This site on the Rho termination factor-like N-terminal domain-containing protein poses a mixed chemical problem. Its strands and loops place aromatic rings among acids, amides and arginines, so an antibody has to cover greasy surface while satisfying polar groups of both charges.

Target sequence: MTYKVIKYFTDLQDNEYAYNVGDPFPREGLTVSKERLTELSTDNNRQNKPLIERVEEQTNYSDMKASELKELAKERDIEGFSHMKKSELIDALEGAE

Starting antibody Fv: VH: EVQLQESGPSLVKPSQTLSLTCSVTGDSITRRIWNWIRKFPGNKLEYMGYIDHDGYTLYNPSLESRISITRDTSKNQYYLQLNSVTTEDTATYFCARNDRDVPMAYWGQGTTLTVSS VL: QAVVTQESALTTSPGETVTLTCRSSTGAVTTSNYANWVQEKPDHLFTGLIGGTSSRAPGVPARFSGSLIGDKAALTITGAQTEDEAIYFCALQYNGVRVFGGGTKLTVL

Predicted structure:
């Protein structure tokens, strides 16, 4: 799981390391608990607001099998999906986002 | 770039309260971590504590009953208060700012305070 | 309470490599002690050099490096210069509490 910083803060559990907005969390070389990730990504922290957010995995459709893409297209009601090639499925799914 | 300047009295009597000011230019005290350190006669350093960008403080446990670090963001200043001083509190007092991952990267020039009757 | 120990004095020459050490009374120094090095030049001119064991502060010459060597934190000056003559303090963190060493007076002759 990867997170990015959405508000400036200093990490009291990591020698007051300063994070700017957009930085990856945790910093290179640091391992943190899931409890710490929850604390920083929710209001349940010293600043009473989310400081980090999970980086949503961009769905990389090119890494999926054509059968998986067809199943996804079916779930999204994409017309004609059963006859599409992989590249056509990818274009349709990206356009539906 | 960032400059820190300590100010305050040079002499305080035993049992009184020591009060010092750190004036900051070139940066805002609403960012980063702002420290107090003292250097005793005999060249020993003691970390006293900090105030952070949100006003959260952390103190050296040996001083916790006597120390207070506060700030005034409108003046861009932060302050040290040490209660019930003794001659053992005679020292040169420094303010310092952290950098991203280097604590106490930038220091003021220090101010010498003597506790004497 | 933890005691942090440094060499009281070291002498080197311009161009030489010198290593200052920082020992903990509680055991081996690790990255969790966040070794921090500061330099004091005459008239109370303090500058932070290294934090988090090895991270160099902006503007600090590349000849200064921090590491762990054996059970100690170390500050290495590769190619010492005459202006490096100073007192060097380390600080180690124990559960959020910073403890300074006694300082090493480095003489460069």
């Amino acid at each position: 799981m990867t997170y990015k910083v959405i508000k400036y803060f200093t990490d009291l559990q990591d020698n007051e390391y300063a994070y700017n907005v957009g930085d990856p969390f945790p910093r290179e070389g640091l391992t943190v608990s899931k409890e710490r990730l929850t604390e920083l990504s929710t209001d349940n922290n010293r600043q009473n607001k989310p400081l980090i957010e999970r980086v949503e995995e961009q769905t990389n459709y090119s890494d999926m099998k054509a059968s998986e893409l067809k199943e996804l297209a079916k779930e999204r009601d994409i017309e004609g999906f059963s006859h599409m090639k992989k590249s056509e499925l990818i274009d349709a799914l990206e356009g539906a986002e | 770039e960032v400059q820190l300047q300590e100010s305050g009295p040079s002499l305080v009597k035993p049992s009184q309260t020591l009060s010092l000011t750190c004036s900051v230019t070139g940066d805002s005290i609403t960012r980063r971590i702002w420290n107090w350190i003292r250097k005793f006669p005999g060249n020993k350093l003691e970390y006293m504590g900090y105030i952070d960008h949100d006003g959260y403080t952390l103190y050296n446990p040996s001083l916790e009953s006597r120390i207070s670090i506060t700030r005034d963001t409108s003046k861009n200043q932060y302050y040290l208060q040490l209660n019930s001083v003794t001659t053992e509190d005679t020292a040169t007092y420094f303010c310092a700012r952290n950098d991203r991952d280097v604590p106490m990267a930038y220091w003021g020039q220090g101010t010498t305070l003597t506790v004497s009757s | 309470q933890a005691v942090v120990t440094q060499e009281s004095a070291l002498t080197t020459s311009p161009g030489e490599t010198v290593t200052l050490t920082c020992r903990s009374s509680t055991g081996a120094v690790t990255t969790s002690n966040y070794a921090n090095w500061v330099q004091e030049k005459p008239d109370h001119l303090f500058t932070g050099l290294i934090g988090g064991t090895s991270s160099r502060a902006p503007g600090v010459p590349a000849r200064f490096s921090g590491s762990l060597i054996g059970d100690k934190a170390a500050l290495t000056i590769t190619g010492a210069q005459t202006e490096d003559e100073a007192i060097y303090f380390c600080a180690l963190q124990y559960n959020g509490v910073r403890v300074f060493g006694g300082g090493t007076k480095l003489t460069v002759l």

All structures and outcomes here are computed, with each change judged from a predicted interface and nothing measured. Numbering runs sequentially along each chain. The starting design, our first lead, has no reliable pose on the target.

## Candidate 1: heavy-chain D54E + R100Y

Asp54 in CDR-H2 is lengthened, and Arg100 in CDR-H3 becomes aromatic. Neither has assignable contacts yet. For this variant, predicted binding deteriorates. The pose remains uncertain, so there is no structural explanation.

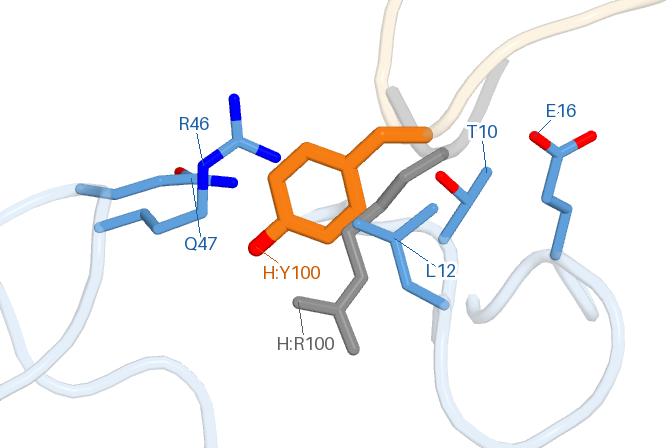
Heavy-chain R100Y near target Thr10, Glu16 and Arg46, with the old binder laid onto the new pose (old side chain gray, new orange, target residues blue). In every panel, a dashed line is a polar contact in that particular model; the text counts only contacts that most of the models share.

## Candidate 2: heavy-chain H53K + light-chain R98G

His53 in CDR-H2 becomes a flexible cation, and Arg98 in CDR-L3 loses its side chain. Neither has known partners. With these changes introduced, predicted affinity falls. Again no dependable pose emerges, and the start remains the current lead.

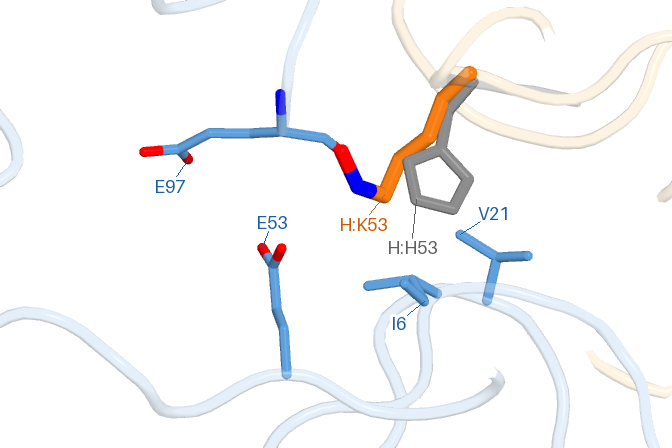
Heavy-chain H53K near target Ile6, Val21 and Glu53, with the old binder laid onto the new pose.

## Candidate 3: heavy-chain R32H + H53Y

Arg32 in CDR-H1 and His53, both still without defined contacts, become histidine and tyrosine. The pair seems to enhance predicted affinity and becomes the current lead. A pose now appears: Tyr53 lies against target Tyr8, Phe9 and Thr10, hydrogen bonding to the Thr10 backbone and Gln47, while His32 makes a backbone hydrogen bond to Tyr8. A ring with a polar tip plausibly suits this mixed patch, though the changes share the credit.

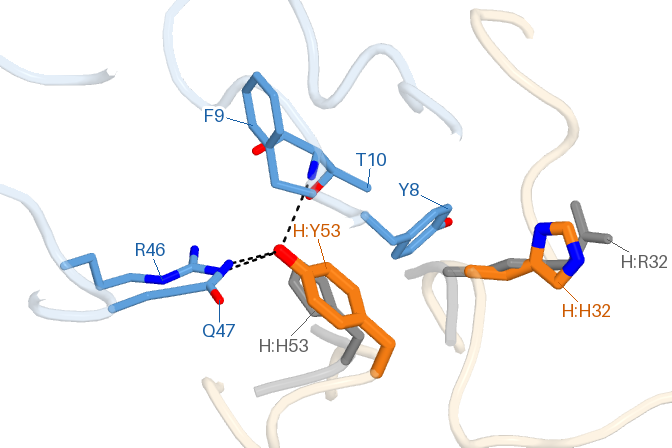
Heavy-chain R32H + H53Y with target Tyr8, Phe9, Thr10 and Gln47.

## Candidate 4: heavy-chain D52H + light-chain R98M

Asp52 in CDR-H2 forms a salt bridge with target Arg46. Arg98 forms one with target Glu16 and hydrogen bonds to Asn15. For this variant, modelled binding deteriorates. The pose becomes unreliable, perhaps because two charge pairs go at once.

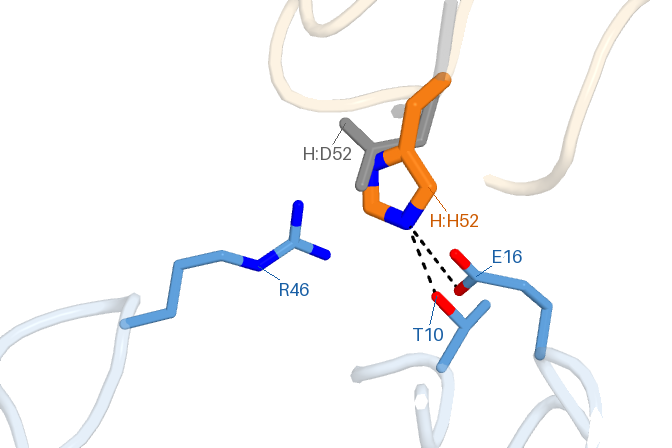
Heavy-chain D52H with target Thr10, Glu16 and Arg46.

## Candidate 5: heavy-chain Y53A + D101F

Tyr53 covers the target's Tyr8 to Thr10 stretch, and Asp101 in CDR-H3 rests on target Tyr17. With both replaced, predicted affinity falls sharply. No trustworthy pose survives. Losing the tyrosine ring is a likely cause, but the bulkier Phe101 could contribute.

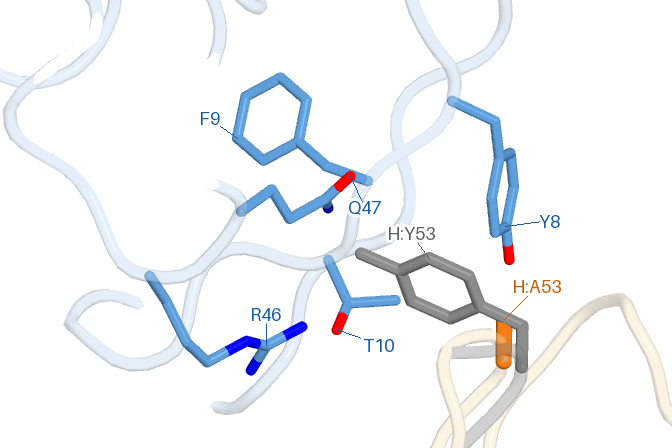
Heavy-chain Y53A near target Tyr8, Phe9 and Thr10, with the variant laid onto the earlier pose.

## Candidate 6: heavy-chain D52Q

Asp52, the partner of target Arg46, becomes a longer, neutral amide. D52Q seems to enhance computed affinity and is carried forward. Gln52 hydrogen bonds to both target Thr10 and Arg46, and its reach and ability to donate as well as accept may explain the gain. Heavy-chain Arg100 picks up a bond to the target Ala18 backbone, while heavy-chain Tyr53 and light-chain Tyr34 and Arg98 each lose one.

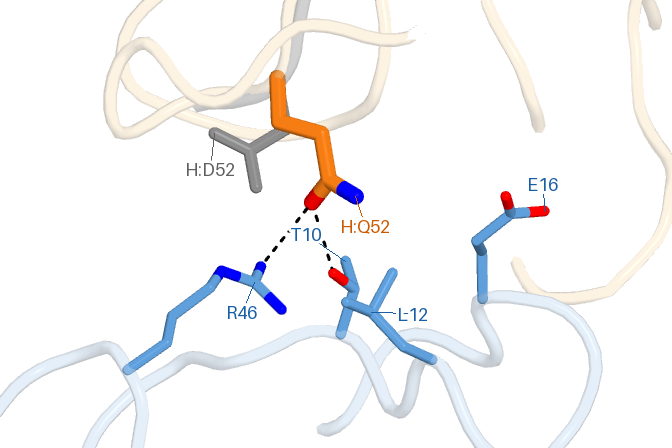
Heavy-chain D52Q with target Thr10 and Arg46.

## Candidate 7: heavy-chain R31W + light-chain G96R

Arg31 in CDR-H1 leans on target Tyr8 and hydrogen bonds to Asn20. Gly96 in CDR-L3 has no lasting contact. For this variant, predicted binding improves, making it the current lead. Trp31 gives up the Asn20 bond but offers Tyr8 a broad aromatic face, and Arg96 forms a salt bridge with target Glu16. Either could account for the gain.

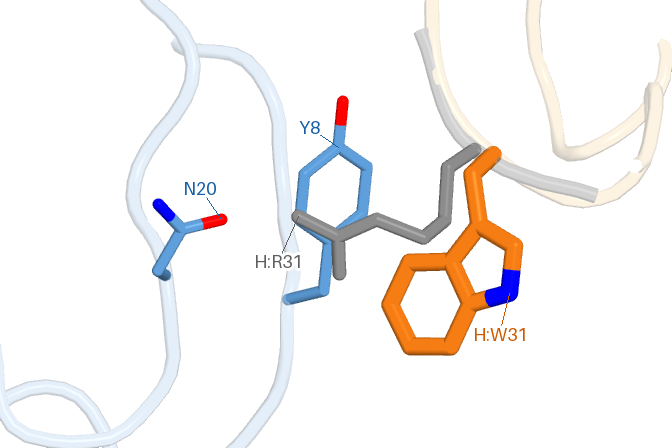
Heavy-chain R31W with target Tyr8 and Asn20.

## Candidate 8: heavy-chain Y53A

Tyr53, which contacts target Tyr8, Phe9, Thr10 and Gln47, is now trimmed on its own. With Y53A introduced, predicted affinity falls steeply. Ala53 reaches only Tyr8, and light-chain Arg96 loses its salt bridge to Glu16. This suggests that the tyrosine anchors the wider interface.

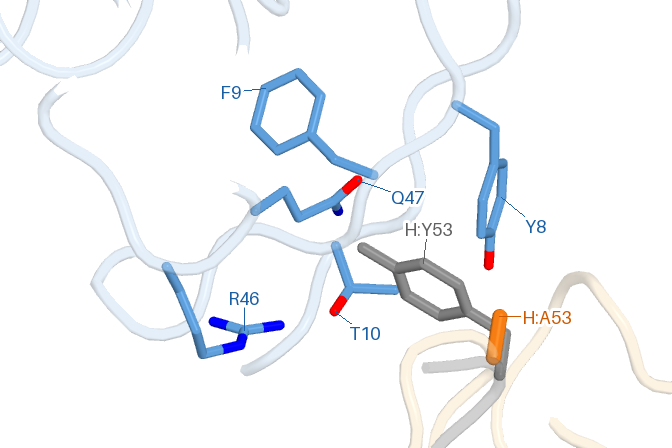
Heavy-chain Y53A with target Tyr8, Phe9, Thr10 and Gln47.

## Candidate 9: heavy-chain I33V

Ile33 in CDR-H1 sits against target Thr10 and Glu16. Shortening it seems to enhance predicted affinity, and Val33 joins the current lead. Valine only grazes those residues, but heavy-chain Arg100 gains a main-chain hydrogen bond with target Ala18, and light-chain Tyr34 packs against and bonds to target Asp14. Less bulk may let neighboring loops settle, although heavy-chain Tyr53 loses its packing on Gln47 and Asp101 its salt bridge to Arg27.

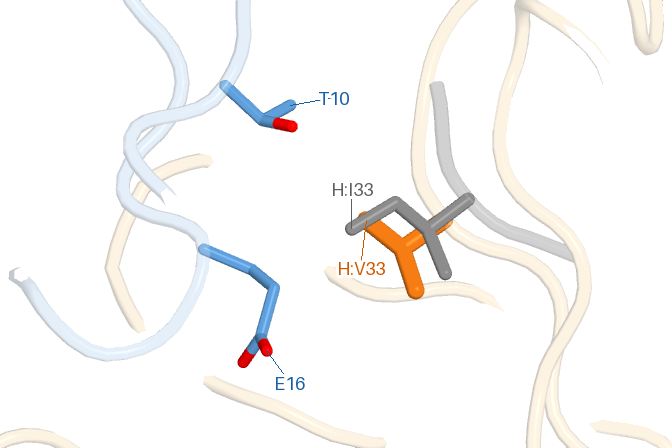
Heavy-chain I33V with target Thr10 and Glu16.

## Candidate 10: heavy-chain Y50H

Tyr50 in CDR-H2 both presses on and hydrogen bonds to target Glu16. For the Y50H variant, predicted binding deteriorates. His50 keeps the packing without the bond, and its smaller, more polar ring may fill the space less well.

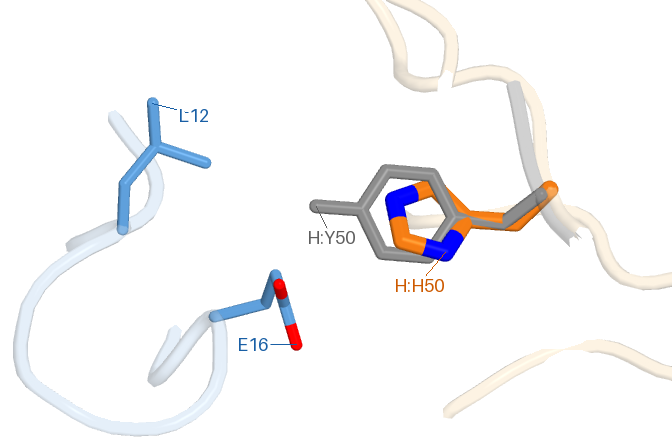
Heavy-chain Y50H with target Leu12 and Glu16.

## Candidate 11: heavy-chain Q52K + R100F

Gln52 touches and hydrogen bonds to target Thr10. Arg100 packs against Tyr17, bonds to it and the Ala18 backbone, and pairs with Asp23. With these changes introduced, computed affinity drops heavily, and the pose is no longer credible. Phenylalanine cannot replace arginine's polar contacts, and lysine puts positive charge near target Arg46, so both are suspects.

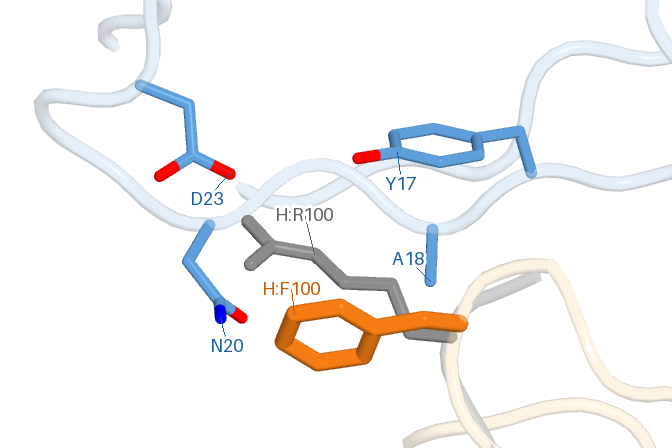
Heavy-chain R100F near target Tyr17, Ala18 and Asp23, with the variant laid onto the earlier pose.

## Candidate 12: heavy-chain Y50F + light-chain Q93T

Tyr50 hydrogen bonds to target Glu16, and Gln93 in CDR-L3 to target Asn15. The pair seems to enhance predicted affinity and becomes the current lead. Phe50 still rests on Glu16, while Thr93 only brushes Asn15. Heavy-chain Tyr53 regains its bond to the Thr10 backbone, and Arg100 loses one to Ala18. The contacts don't clearly explain the gain, but alongside Y50H it hints that the six-membered ring matters more than the hydroxyl.

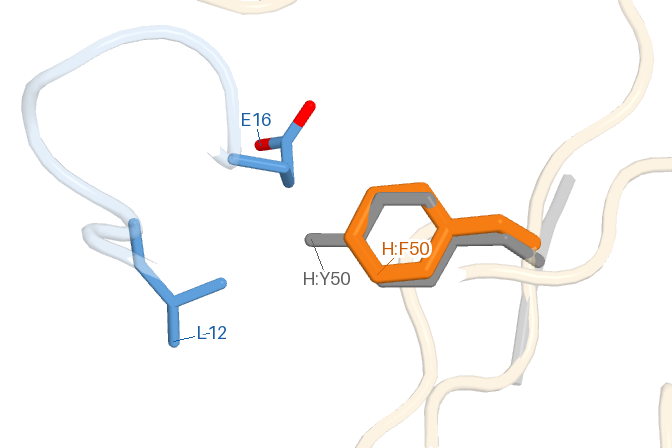
Heavy-chain Y50F with target Leu12 and Glu16.

## Candidate 13: light-chain R96Y

Arg96 forms a salt bridge with target Glu16 and bonds to the Leu12 backbone. For the R96Y variant, predicted binding stays about the same, and the current lead keeps arginine. Tyr96 merely skims Leu12 and Gln13. The salt bridge looks dispensable, possibly because light-chain Arg98 also pairs with Glu16.

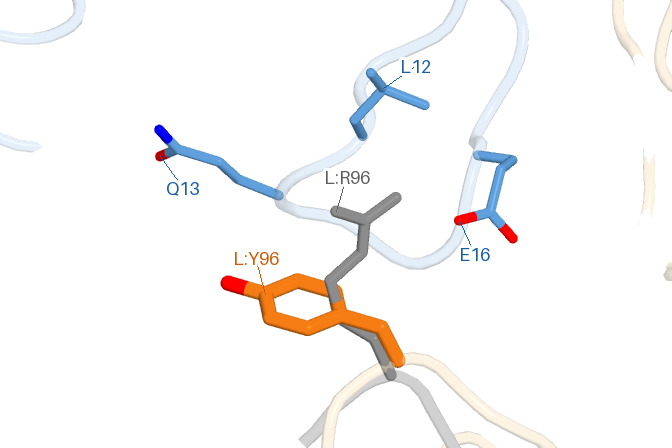
Light-chain R96Y with target Leu12, Gln13 and Glu16.

## Candidate 14: heavy-chain Q52D + Y56G

Gln52 bonds to target Thr10, and Tyr56 in CDR-H2 lies across Leu12 and Arg46. With these changes introduced, modelled affinity falls. Asp52 bonds to Thr10 and pairs with Arg46, but Gly56 makes no stable contact, and heavy-chain Tyr53 loses its Thr10 backbone bond. The missing ring may hurt, though its effect isn't isolated.

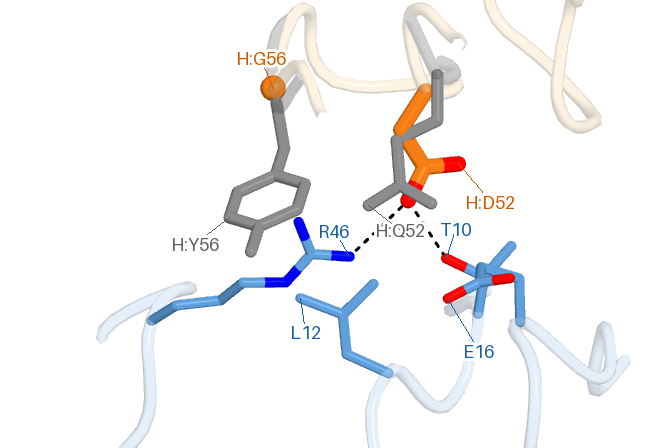
Heavy-chain Q52D + Y56G with target Thr10, Leu12 and Arg46.

## Candidate 15: heavy-chain Q52D

Here only Gln52, with its bond to target Thr10, is changed. Q52D seems to diminish predicted affinity. Asp52 trades that bond for a salt bridge to Arg46, and heavy-chain Val33 gains packing on Thr10. Since heavy-chain Asp54 already pairs with Arg46 in the current lead, a second acid may add little for the cost of shedding its water.

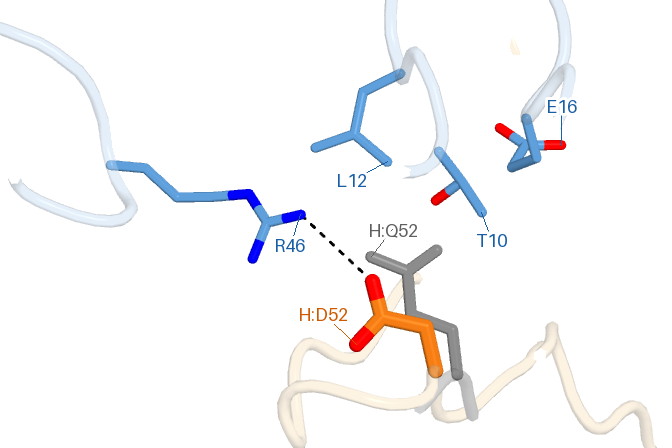
Heavy-chain Q52D with target Thr10 and Arg46.

## Candidate 16: heavy-chain D54L + R100Q

Asp54 pairs with target Arg46. Arg100 pairs with target Asp23 and bonds to Tyr17 and Ala18. For this variant, predicted binding deteriorates badly, leaving no reliable pose. Removing two salt bridges is a plausible cause, though their shares are unknown.

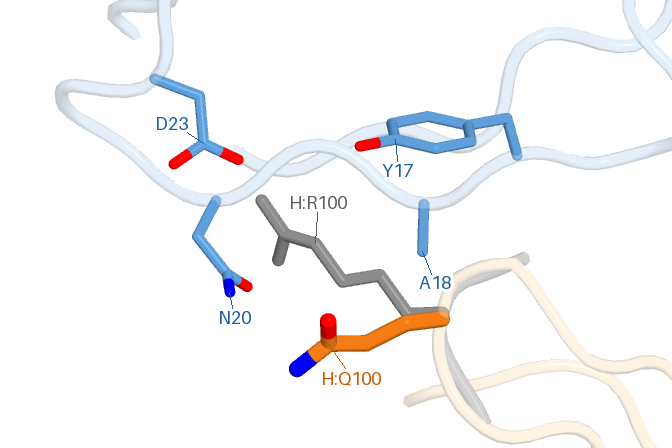
Heavy-chain R100Q near target Tyr17, Ala18 and Asp23, with the variant laid onto the earlier pose.

## Candidate 17: heavy-chain R100E + light-chain Y34R

Arg100 holds target Tyr17, Ala18 and Asp23, while Tyr34 in CDR-L1 covers Asp14 and Asn15 and bonds to Asp14. With these changes introduced, predicted affinity falls a long way, and the pose becomes uncertain. Glu100 would probably repel Asp23, and losing the Tyr34 ring may compound that.

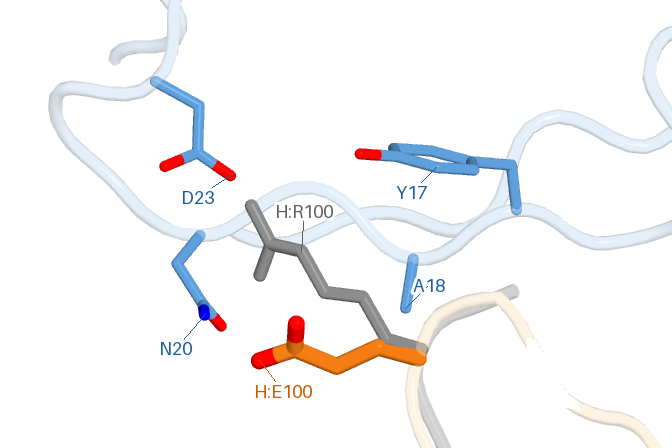
Heavy-chain R100E near target Tyr17, Ala18 and Asp23, with the variant laid onto the earlier pose.

## What this target wants

The best design is candidate 12, carrying heavy-chain R31W + R32H + I33V + Y50F + D52Q + H53Y and light-chain Q93T + G96R. It has a confidently modelled interface and is predicted to bind far better than the start.

Final sequences: VH: EVQLQESGPSLVKPSQTLSLTCSVTGDSITWHVWNWIRKFPGNKLEYMGFIQYDGYTLYNPSLESRISITRDTSKNQYYLQLNSVTTEDTATYFCARNDRDVPMAYWGQGTTLTVSS VL: QAVVTQESALTTSPGETVTLTCRSSTGAVTTSNYANWVQEKPDHLFTGLIGGTSSRAPGVPARFSGSLIGDKAALTITGAQTEDEAIYFCALTYNRVRVFGGGTKLTVL

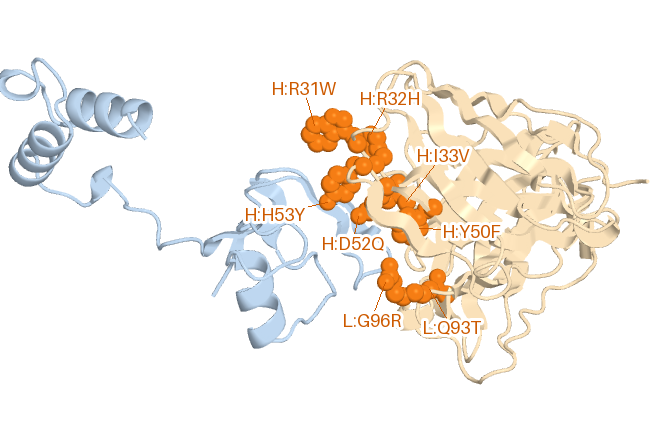
The whole final complex, with the target pale blue, the binder pale orange and the changed side chains as orange spheres.

The predictions most clearly favor heavy-chain Tyr53 over the target's Tyr8 to Thr10 stretch. They also favor a neutral amide at heavy-chain 52 beside Thr10, a small hydrophobic residue at 33, and phenylalanine or tyrosine over histidine at 50, against Glu16. Heavy-chain Trp31 and Tyr56 and light-chain Tyr34 supply further aromatic cover, though none is tested alone.

The favored design also matches charges: heavy-chain Arg100 with target Asp23, heavy-chain Asp54 with Arg46, and light-chain Arg98 with Glu16. Every candidate replacing one of these is predicted to bind worse, though always with a second change. Light-chain 96 tolerates either arginine or tyrosine.

The predictions argue against trimming heavy-chain Tyr53, removing those paired charges, or placing an acid at heavy-chain 52 simply because it can form another salt bridge.